An arginine on a loop stands out at this site, with an acidic side chain, a backbone hydrogen bond and an aromatic ring from the starting binder all converging on it. It belongs to an ArsR family transcriptional regulator from Actinomycetota, possibly shown as a single domain, and the binder is an antibody Fv. All structures and binding outcomes here are computational predictions, with no assay behind them.

Target: MTTAIAALTDDHCRALAKVAERPRRHDRLVVDLSDDLPGAGATDRGAEALVWLDAHGLASGPSSALGVWQLTSRGRAMLGQVQSRVGGQ

Starting binder: VH: EVQLVESGPGLVQPSQSLSITCTVSGFSPKYYIIHWVRQSPGKGLEWLGVIYWNGSTEYNAAFISRLSITKDNSKSQVFFKMNSLQPNDTAVYYCDRKDFNKYYFDYWGQGTLVTVSA VL: DVLMTQSPLSLPVSLGDQASISCRSSQTDGGGGGNELLEWYLQKPGQSPKLLIYKVSNRAYGVPDRFSGSGSGTDFTLKISRVEAEDLGVYYCFQTTLDGYTFGGGTKLEIK

The predicted pose of the binder on its target:
């Protein structure tokens, strides 16, 4: 399944960037991401965005003894495109 | 409303396996994570493990060799299995969904007492 | 391996006293600067644990303002400004780190 950059919401883009910063367990990442999300329901939206990234092959959630989020190769490429788009508007 | 209910055997013989079912309602385990915690007179609360929305698990290192957590999303059930029980495994066992939003609600079952005969 | 050390193990008080409970972790959770995932729970006999404080210092829904949490890094404190009878029970800290999830050993708050 290939996800186009136009399908990403702002929450998805913020989630991609947050996953890329450093390895974190799910609970830590949800809180850190939620602190960056504007508006109501930030924690639920953060968790939903992360699950969405996992389902679309852009990030891998906890699946091993390490238990941390990581971007996939596809997710790193998508983040690069997102950051070029945001920077250029 | 979010609810979690543990169902377990009550009494277990030494060396036997423990199986507990956590039945959830008001949310789907397909999209959330569930922690397992126990409480014993000697050690208080102990975190045992967690199952994630995608079925991946993590376990407390002290229990990893004898603990298995699985789930069935279609039945809204999470399954806890622990092998080789001994008397010091006597405890109340809980399933727990933590919520980290602005209103921070923590959803625990009422717990199920498991006694391992001496 | 993360160790959470609570002190004291038992804290006898009179109603109306201030109480202070300490929790120390063997390592930080990587959050830094008071953004640690450190929680406080109260458990009464026969009941499930109830969340009091999350993210070091934020009161959970419905928790009275006589409860306050503070700390950073590896050292955290729960304070109760005026102990009431409904506050009696066992208090636990809980932390999420890169190495896993850990409860403290508990502090029993009881009447002198």

Numbering runs sequentially along each chain, without an antibody numbering scheme. Binder residues are marked heavy or light, and unmarked residues are the target's.

That arginine is R25, met by heavy E58, light T97 and light Y101. On the adjoining helix, light L37 lies against D27, R28 and V31, while light D29 pairs with R28. Heavy Y52 and heavy W53 cover the loop residue P62. Each trial alters the working design, the best one so far.

## Trial 1

Are heavy F100W, light G31A, light L37D and light Y101L together affinity-enhancing, affinity-reducing or affinity-neutral?

Prediction: Strongly affinity-reducing.

The variant has no reliable docked position, so only the old contacts offer clues. Heavy F100 in CDR-H3 rests on D27, and light G31 in CDR-L1 grazes R28. Light L37D puts a negative charge where leucine meets acidic D27 and hydrophobic V31, and light Y101L removes the ring from R25. Either could plausibly hurt, but the four swaps cannot be separated.

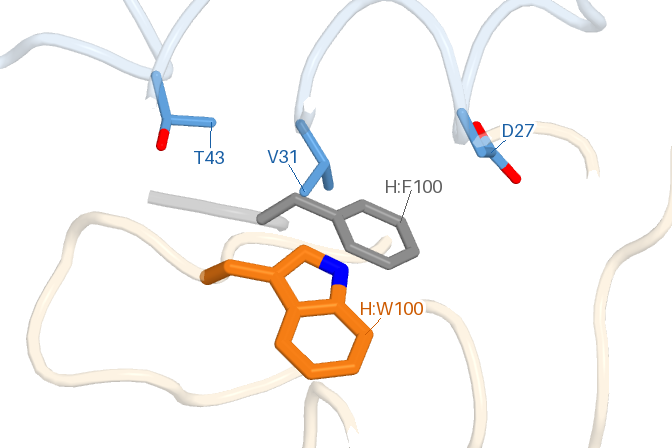
Heavy F100W near D27, V31 and T43, with the variant laid onto the earlier pose, the old side chain gray, the new one orange and target residues blue. Here and below, any dashes link polar atoms that lie close in one sampled model; the description keeps to bonds found in a majority of the models.

## Trial 2

Do light L37P and light T97N make this a better binder?

Prediction: No, a much worse one.

Again no dependable complex emerges. Light T97 in CDR-L3 bonds to R25 through its backbone, which asparagine could also do. Proline at light 37 restricts the backbone and has less reach toward the helix, making it the likelier suspect, though this pair cannot settle that.

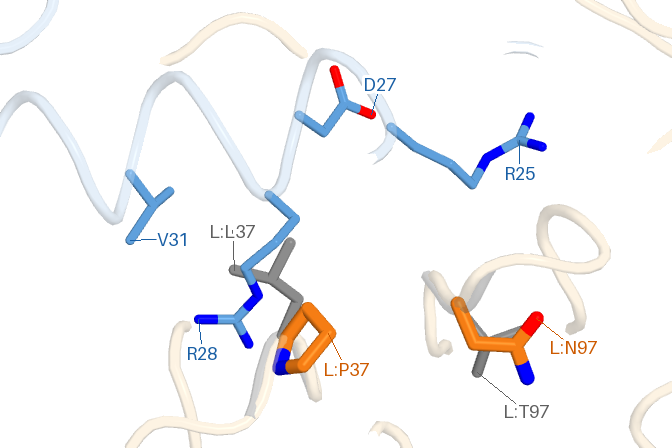
Light L37P and light T97N, laid onto the earlier pose, with R25, D27, R28 and V31.

## Trial 3

How does the light G100L variant stack up against the working design on binding?

Prediction: Roughly level.

This CDR-L3 glycine only brushes R25, and leucine finds no lasting contact. Light T96 gains a hydrogen bond to D27 without a clear benefit. Extra hydrophobic bulk seems to offer little when it has nothing to lie against, and the starting design stays.

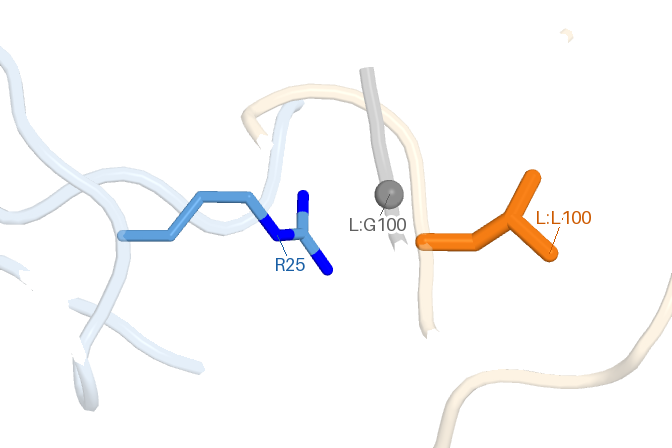
Light G100L near R25.

## Trial 4

How would you categorise heavy Y52I: affinity-enhancing, affinity-reducing or affinity-neutral?

Prediction: Affinity-reducing, by a wide margin.

The CDR-H2 tyrosine lies against P62, and with isoleucine the binder cannot be placed with confidence. Aromatic faces pair well with proline rings. Isoleucine is hydrophobic but branched, so this single swap suggests that the flat shape matters.

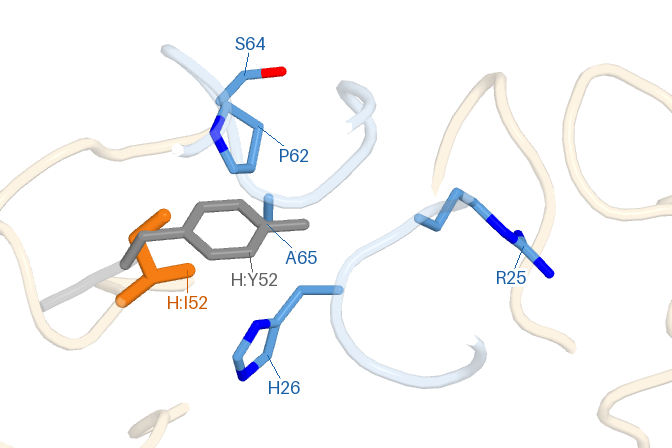
Heavy Y52I with R25, H26, P62, S64 and A65.

## Trial 5

Does light K55L improve the binder?

Prediction: Yes, it does.

The CDR-L2 lysine rests on V31 and forms a salt bridge with D35. Leucine keeps the V31 contact and gives up the bridge. An exposed salt bridge often earns little, since both charges are already well solvated, and an uncharged neighbour may suit the valine better. This variant becomes the working design.

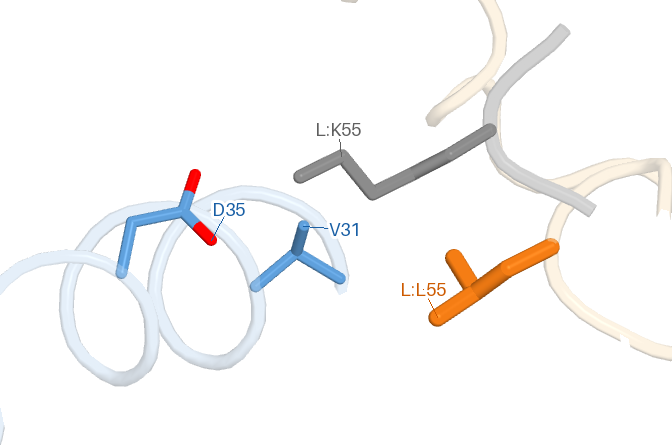
Light K55L beside V31 and D35.

## Trial 6

Where does a variant with heavy Y31R, heavy Y52F, heavy F100I and light L98F stand against the working design?

Prediction: Ahead of it.

In CDR-H1, heavy R31 forms salt bridges with D44 and E48, where tyrosine had no regular partner. Heavy F52 keeps a ring on P62, so the hydroxyl appears dispensable. Heavy F100 has no stable contact in the working design, whereas isoleucine nestles against A47, E48 and V51 and makes a backbone hydrogen bond to H26.

Light L98 only skims R25, but phenylalanine covers P23 and V68 and bonds to R25 through its backbone. Elsewhere, heavy K102 pairs with D27 as light T96 leaves it. Several changes look chemically favourable, though none can take the credit alone. All four are carried forward.

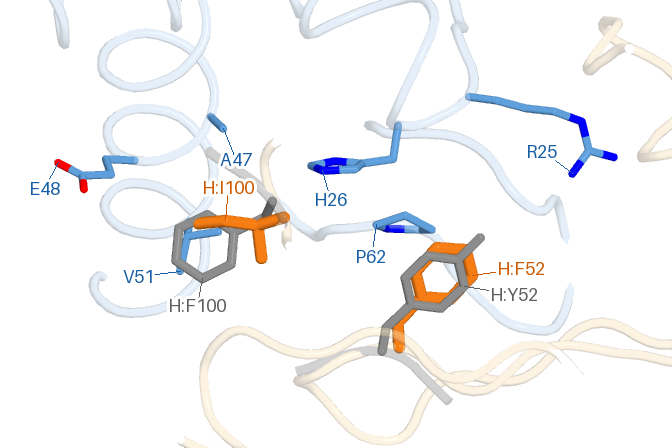
Heavy F100I and heavy Y52F with R25, H26, A47, E48, V51 and P62.

## Trial 7

Is the combination of heavy E58D, heavy I100V, light G31Q and light F98Y affinity-enhancing, affinity-reducing or affinity-neutral?

Prediction: Sharply affinity-reducing.

Heavy D58 retains the R25 salt bridge, and light Q31 gains contact with R28. However, heavy V100 lies on V30 and T43, away from the isoleucine's partners, and light Y98 moves to L66 from P23, V68 and R25. A close approach of like charges between heavy D99 and D44 also disappears, without rescuing the result. These mostly conservative swaps seem to shift the binder into a poorer position, with no single cause established.

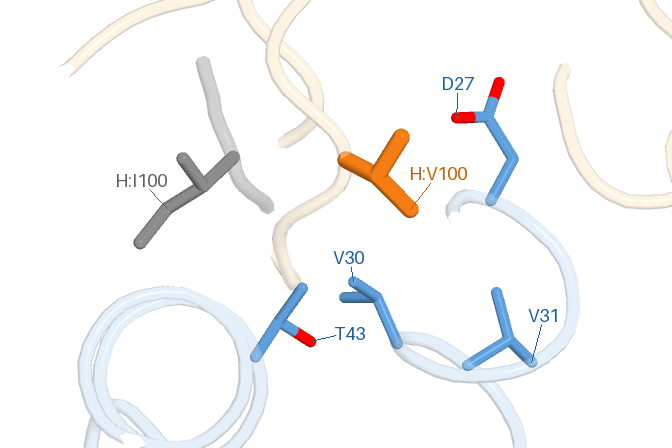
Heavy I100V with D27, V30, V31 and T43, the old binder laid onto the new pose.

## Trial 8

Do heavy I34V and heavy K102Y give a better binder?

Prediction: Yes, they do.

Heavy 34 in CDR-H1 has no persistent target contact with either side chain. In CDR-H3, tyrosine at heavy 102 gives up the lysine's salt bridge to D27 but spreads across both D27 and V31. Heavy Y103 also reaches V31, while heavy W53 loses its hydrogen bond to D54.

Broader cover of V31 is a plausible explanation, although an indirect effect of heavy I34V cannot be excluded. Both swaps join the working design.

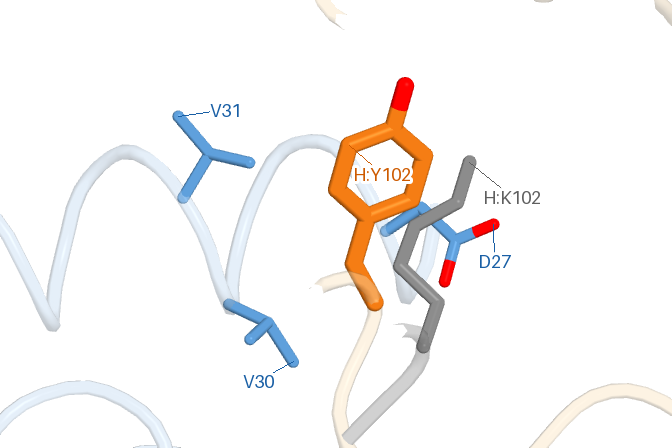
Heavy K102Y with D27, V30 and V31.

## Trial 9

How does light L37P alone compare with the working design on binding?

Prediction: Far behind it.

Leucine here lies against D27 and R28, while proline keeps only D27. Light N35 loses its backbone hydrogen bond to R28, heavy Y102 leaves V31, and heavy T57 lets go of S64. New contacts from heavy W53 to D54 and light T96 to R25 do not compensate. Proline probably distorts the end of CDR-L1, which could also account for trial 2.

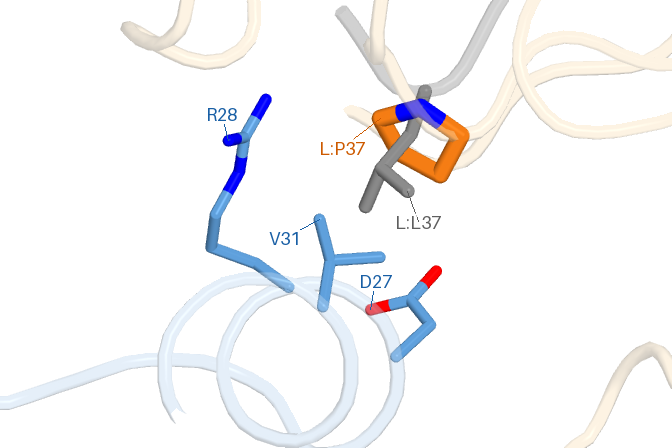
Light L37P with D27, R28 and V31.

## Trial 10

Which category fits heavy N101L, light G30E, light T96V and light F98H together: affinity-enhancing, affinity-reducing or affinity-neutral?

Prediction: Heavily affinity-reducing.

No trustworthy pose remains. Heavy N101 in CDR-H3 hydrogen-bonds to T43 and D44, which a leucine side chain cannot do. Histidine at light 98 offers a smaller, more polar ring to the hydrophobic P23 and V68. Light G30 and light T96 only graze R28 and R25 respectively, so the other two swaps are more obvious suspects, though unproven.

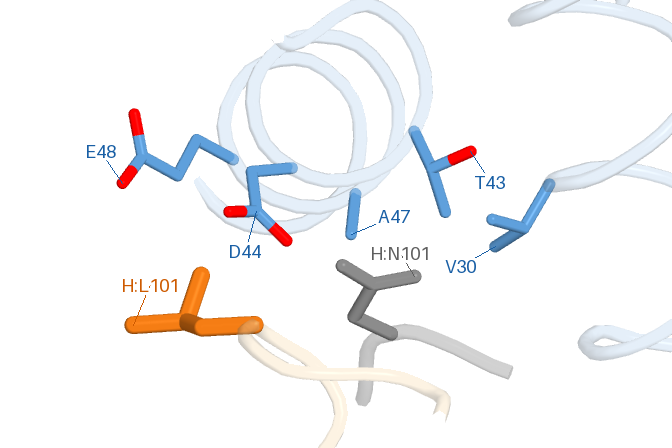
Heavy N101L with V30, T43, D44, A47 and E48.

## Trial 11

Is the binder better with heavy F52L, heavy I100V, light D29Q and light G31Y?

Prediction: No, it is far worse.

The complex is too uncertain to read new contacts from. The swaps remove the ring on P62, shorten the side chain against A47 and V51, neutralise the partner of R28 and add bulk to a glycine-rich loop. The change at heavy 52 echoes trial 4, but any of the four may contribute.

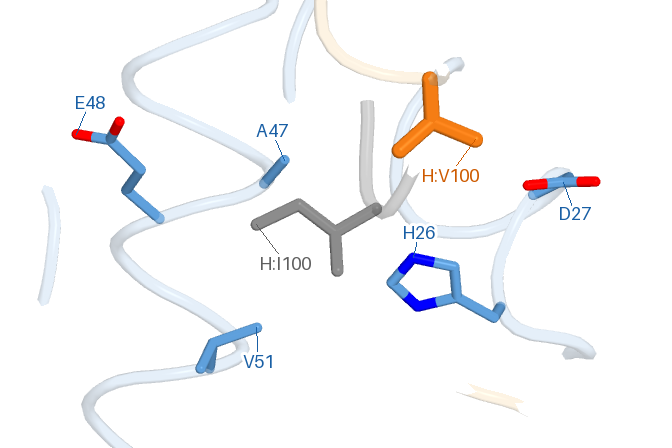
Heavy I100V, laid onto the earlier pose, with H26, D27, A47, E48 and V51.

## Trial 12

How do heavy T57S and light T97N stack up against the working design?

Prediction: About level with it.

In CDR-H2, heavy T57 makes a backbone hydrogen bond to S64, whereas serine only skirts S63 and S64. Light N97 preserves the backbone bond to R25, as expected of a contact that needs no particular side chain. The S64 bond appears expendable, and the working design is unchanged.

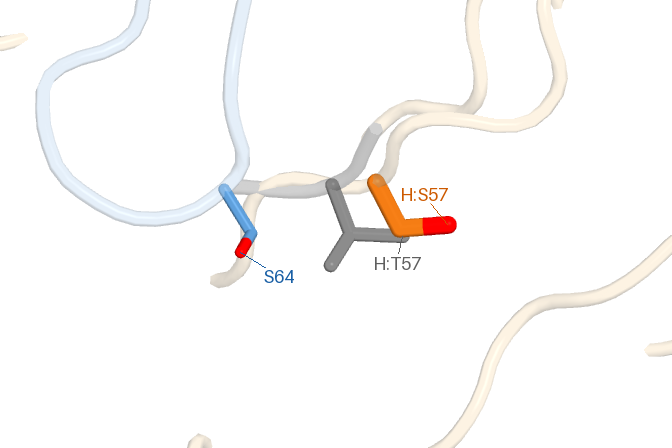
Heavy T57S near S64.

## Trial 13

Would you call heavy I33S affinity-enhancing, affinity-reducing or affinity-neutral?

Prediction: Markedly affinity-reducing.

This CDR-H1 isoleucine has only a faint contact with H26, and serine has no consistent one. Heavy T57 loses its S64 bond, while light N35 gains V31 and light F98 gains L66. These contacts do not explain so large a drop. The isoleucine may support the neighbouring binding loops in a way that small, polar serine cannot.

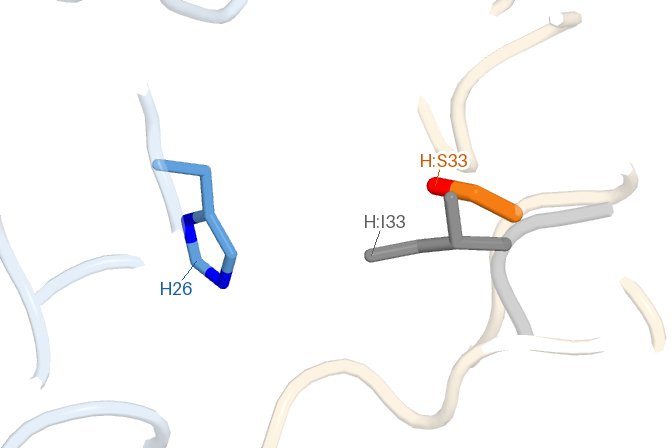
Heavy I33S near H26.

## Trial 14

Do heavy T57S and light T96V make a better binder?

Prediction: No, it is much the same.

Heavy S57 again lacks the S64 bond. Light V96 in CDR-L3, similar in shape to threonine, brushes R25 just as lightly, and heavy W53 regains its hydrogen bond to D54. These seem to be peripheral changes, and neither swap is kept.

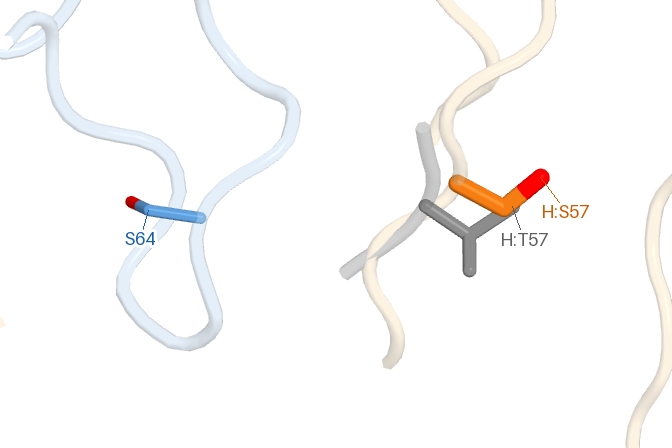
Heavy T57S beside S64.

## Trial 15

How does a variant with heavy N101L, light L37N, light L55K and light T97N fare against the working design?

Prediction: A long way behind it.

The binder has no convincing placement. Light T97N was tolerated in trial 12, so suspicion falls on the rest. They remove the side chain that bonds to T43 and D44, replace the leucine on D27 and R28 with a polar residue, and reverse the gain of trial 5. Their separate shares are unknown.

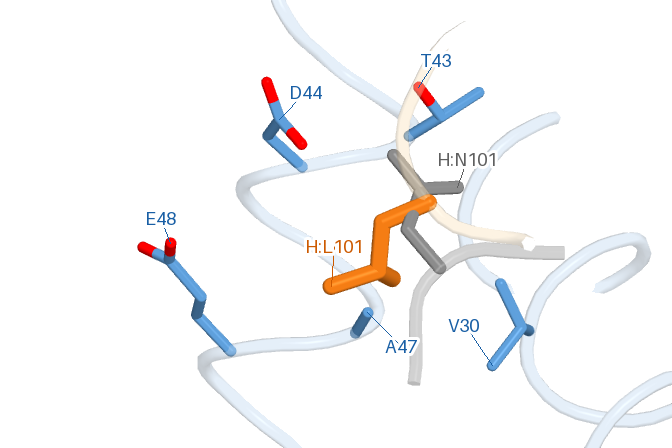
Heavy N101L, laid onto the earlier pose, with V30, T43, D44, A47 and E48.

## Trial 16

Is light L55T affinity-enhancing, affinity-reducing or affinity-neutral?

Prediction: Essentially affinity-neutral.

Threonine only just reaches V31, where leucine sits firmly, yet the outcome hardly moves. The gain in trial 5 may therefore owe more to removing lysine than to leucine's packing, or heavy Y102 and heavy Y103 may now cover V31 well enough. Leucine stays.

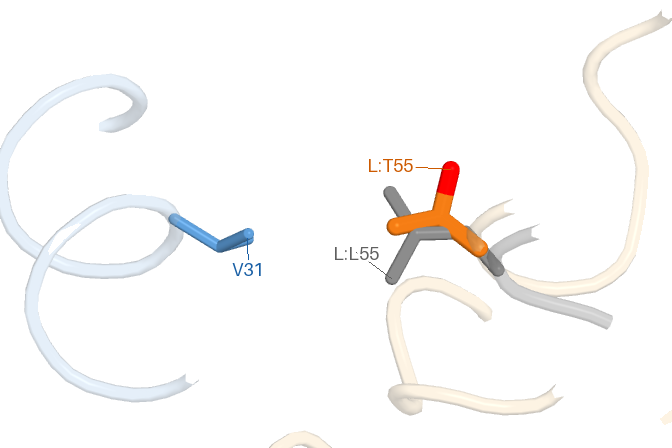
Light L55T near V31.

## The resulting design

The best design overall comes from trial 8. It carries heavy Y31R, I34V, Y52F, F100I and K102Y, with light K55L and L98F. Its modelled interface is confident, and it is predicted to bind far better than the start.

Final binder: VH: EVQLVESGPGLVQPSQSLSITCTVSGFSPKRYIVHWVRQSPGKGLEWLGVIFWNGSTEYNAAFISRLSITKDNSKSQVFFKMNSLQPNDTAVYYCDRKDINYYYFDYWGQGTLVTVSA VL: DVLMTQSPLSLPVSLGDQASISCRSSQTDGGGGGNELLEWYLQKPGQSPKLLIYLVSNRAYGVPDRFSGSGSGTDFTLKISRVEAEDLGVYYCFQTTFDGYTFGGGTKLEIK

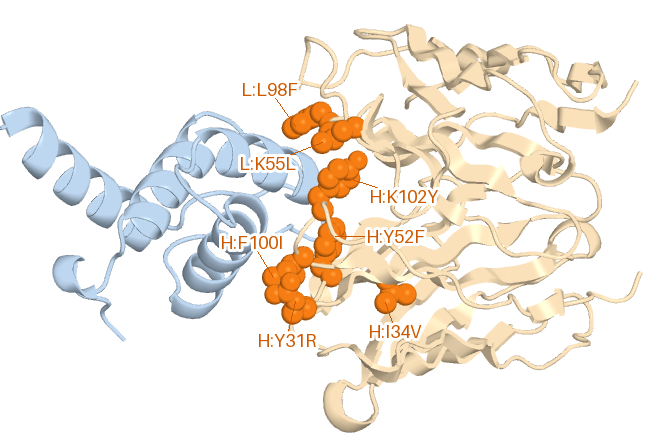
The whole final complex, with the target pale blue, the binder pale orange and side chains that differ from the start as orange spheres.

## What this target wants

The predictions favour aromatic and hydrophobic cover at several patches. P62 takes a ring at heavy 52, alongside heavy W53, which also meets H26, V51 and W69. Light L37 and heavy Y102 cover the helix around D27, R28 and V31, with an uncharged residue preferred at light 55. Heavy I100 fits A47 and V51, and light F98 fits P23 and V68, although these were only changed in groups.

The favoured design also pairs heavy E58 with R25, light D29 with R28 and heavy R31 with E48. Heavy N101 hydrogen-bonds to T43 and D44, and heavy Y104 to D44. Salt bridges are not automatically worth keeping, since those to D35 and D27 both disappear in predicted improvements. Heavy 57 and light 96, 97 and 100 tolerate the swaps tried.

The clearest things to avoid, on these predictions, are isoleucine at heavy 52, proline at light 37 and serine at heavy 33, despite that position's slight contact. Valine at heavy 100 and leucine at heavy 101 also deserve caution, as each appears only in combinations predicted to bind far worse.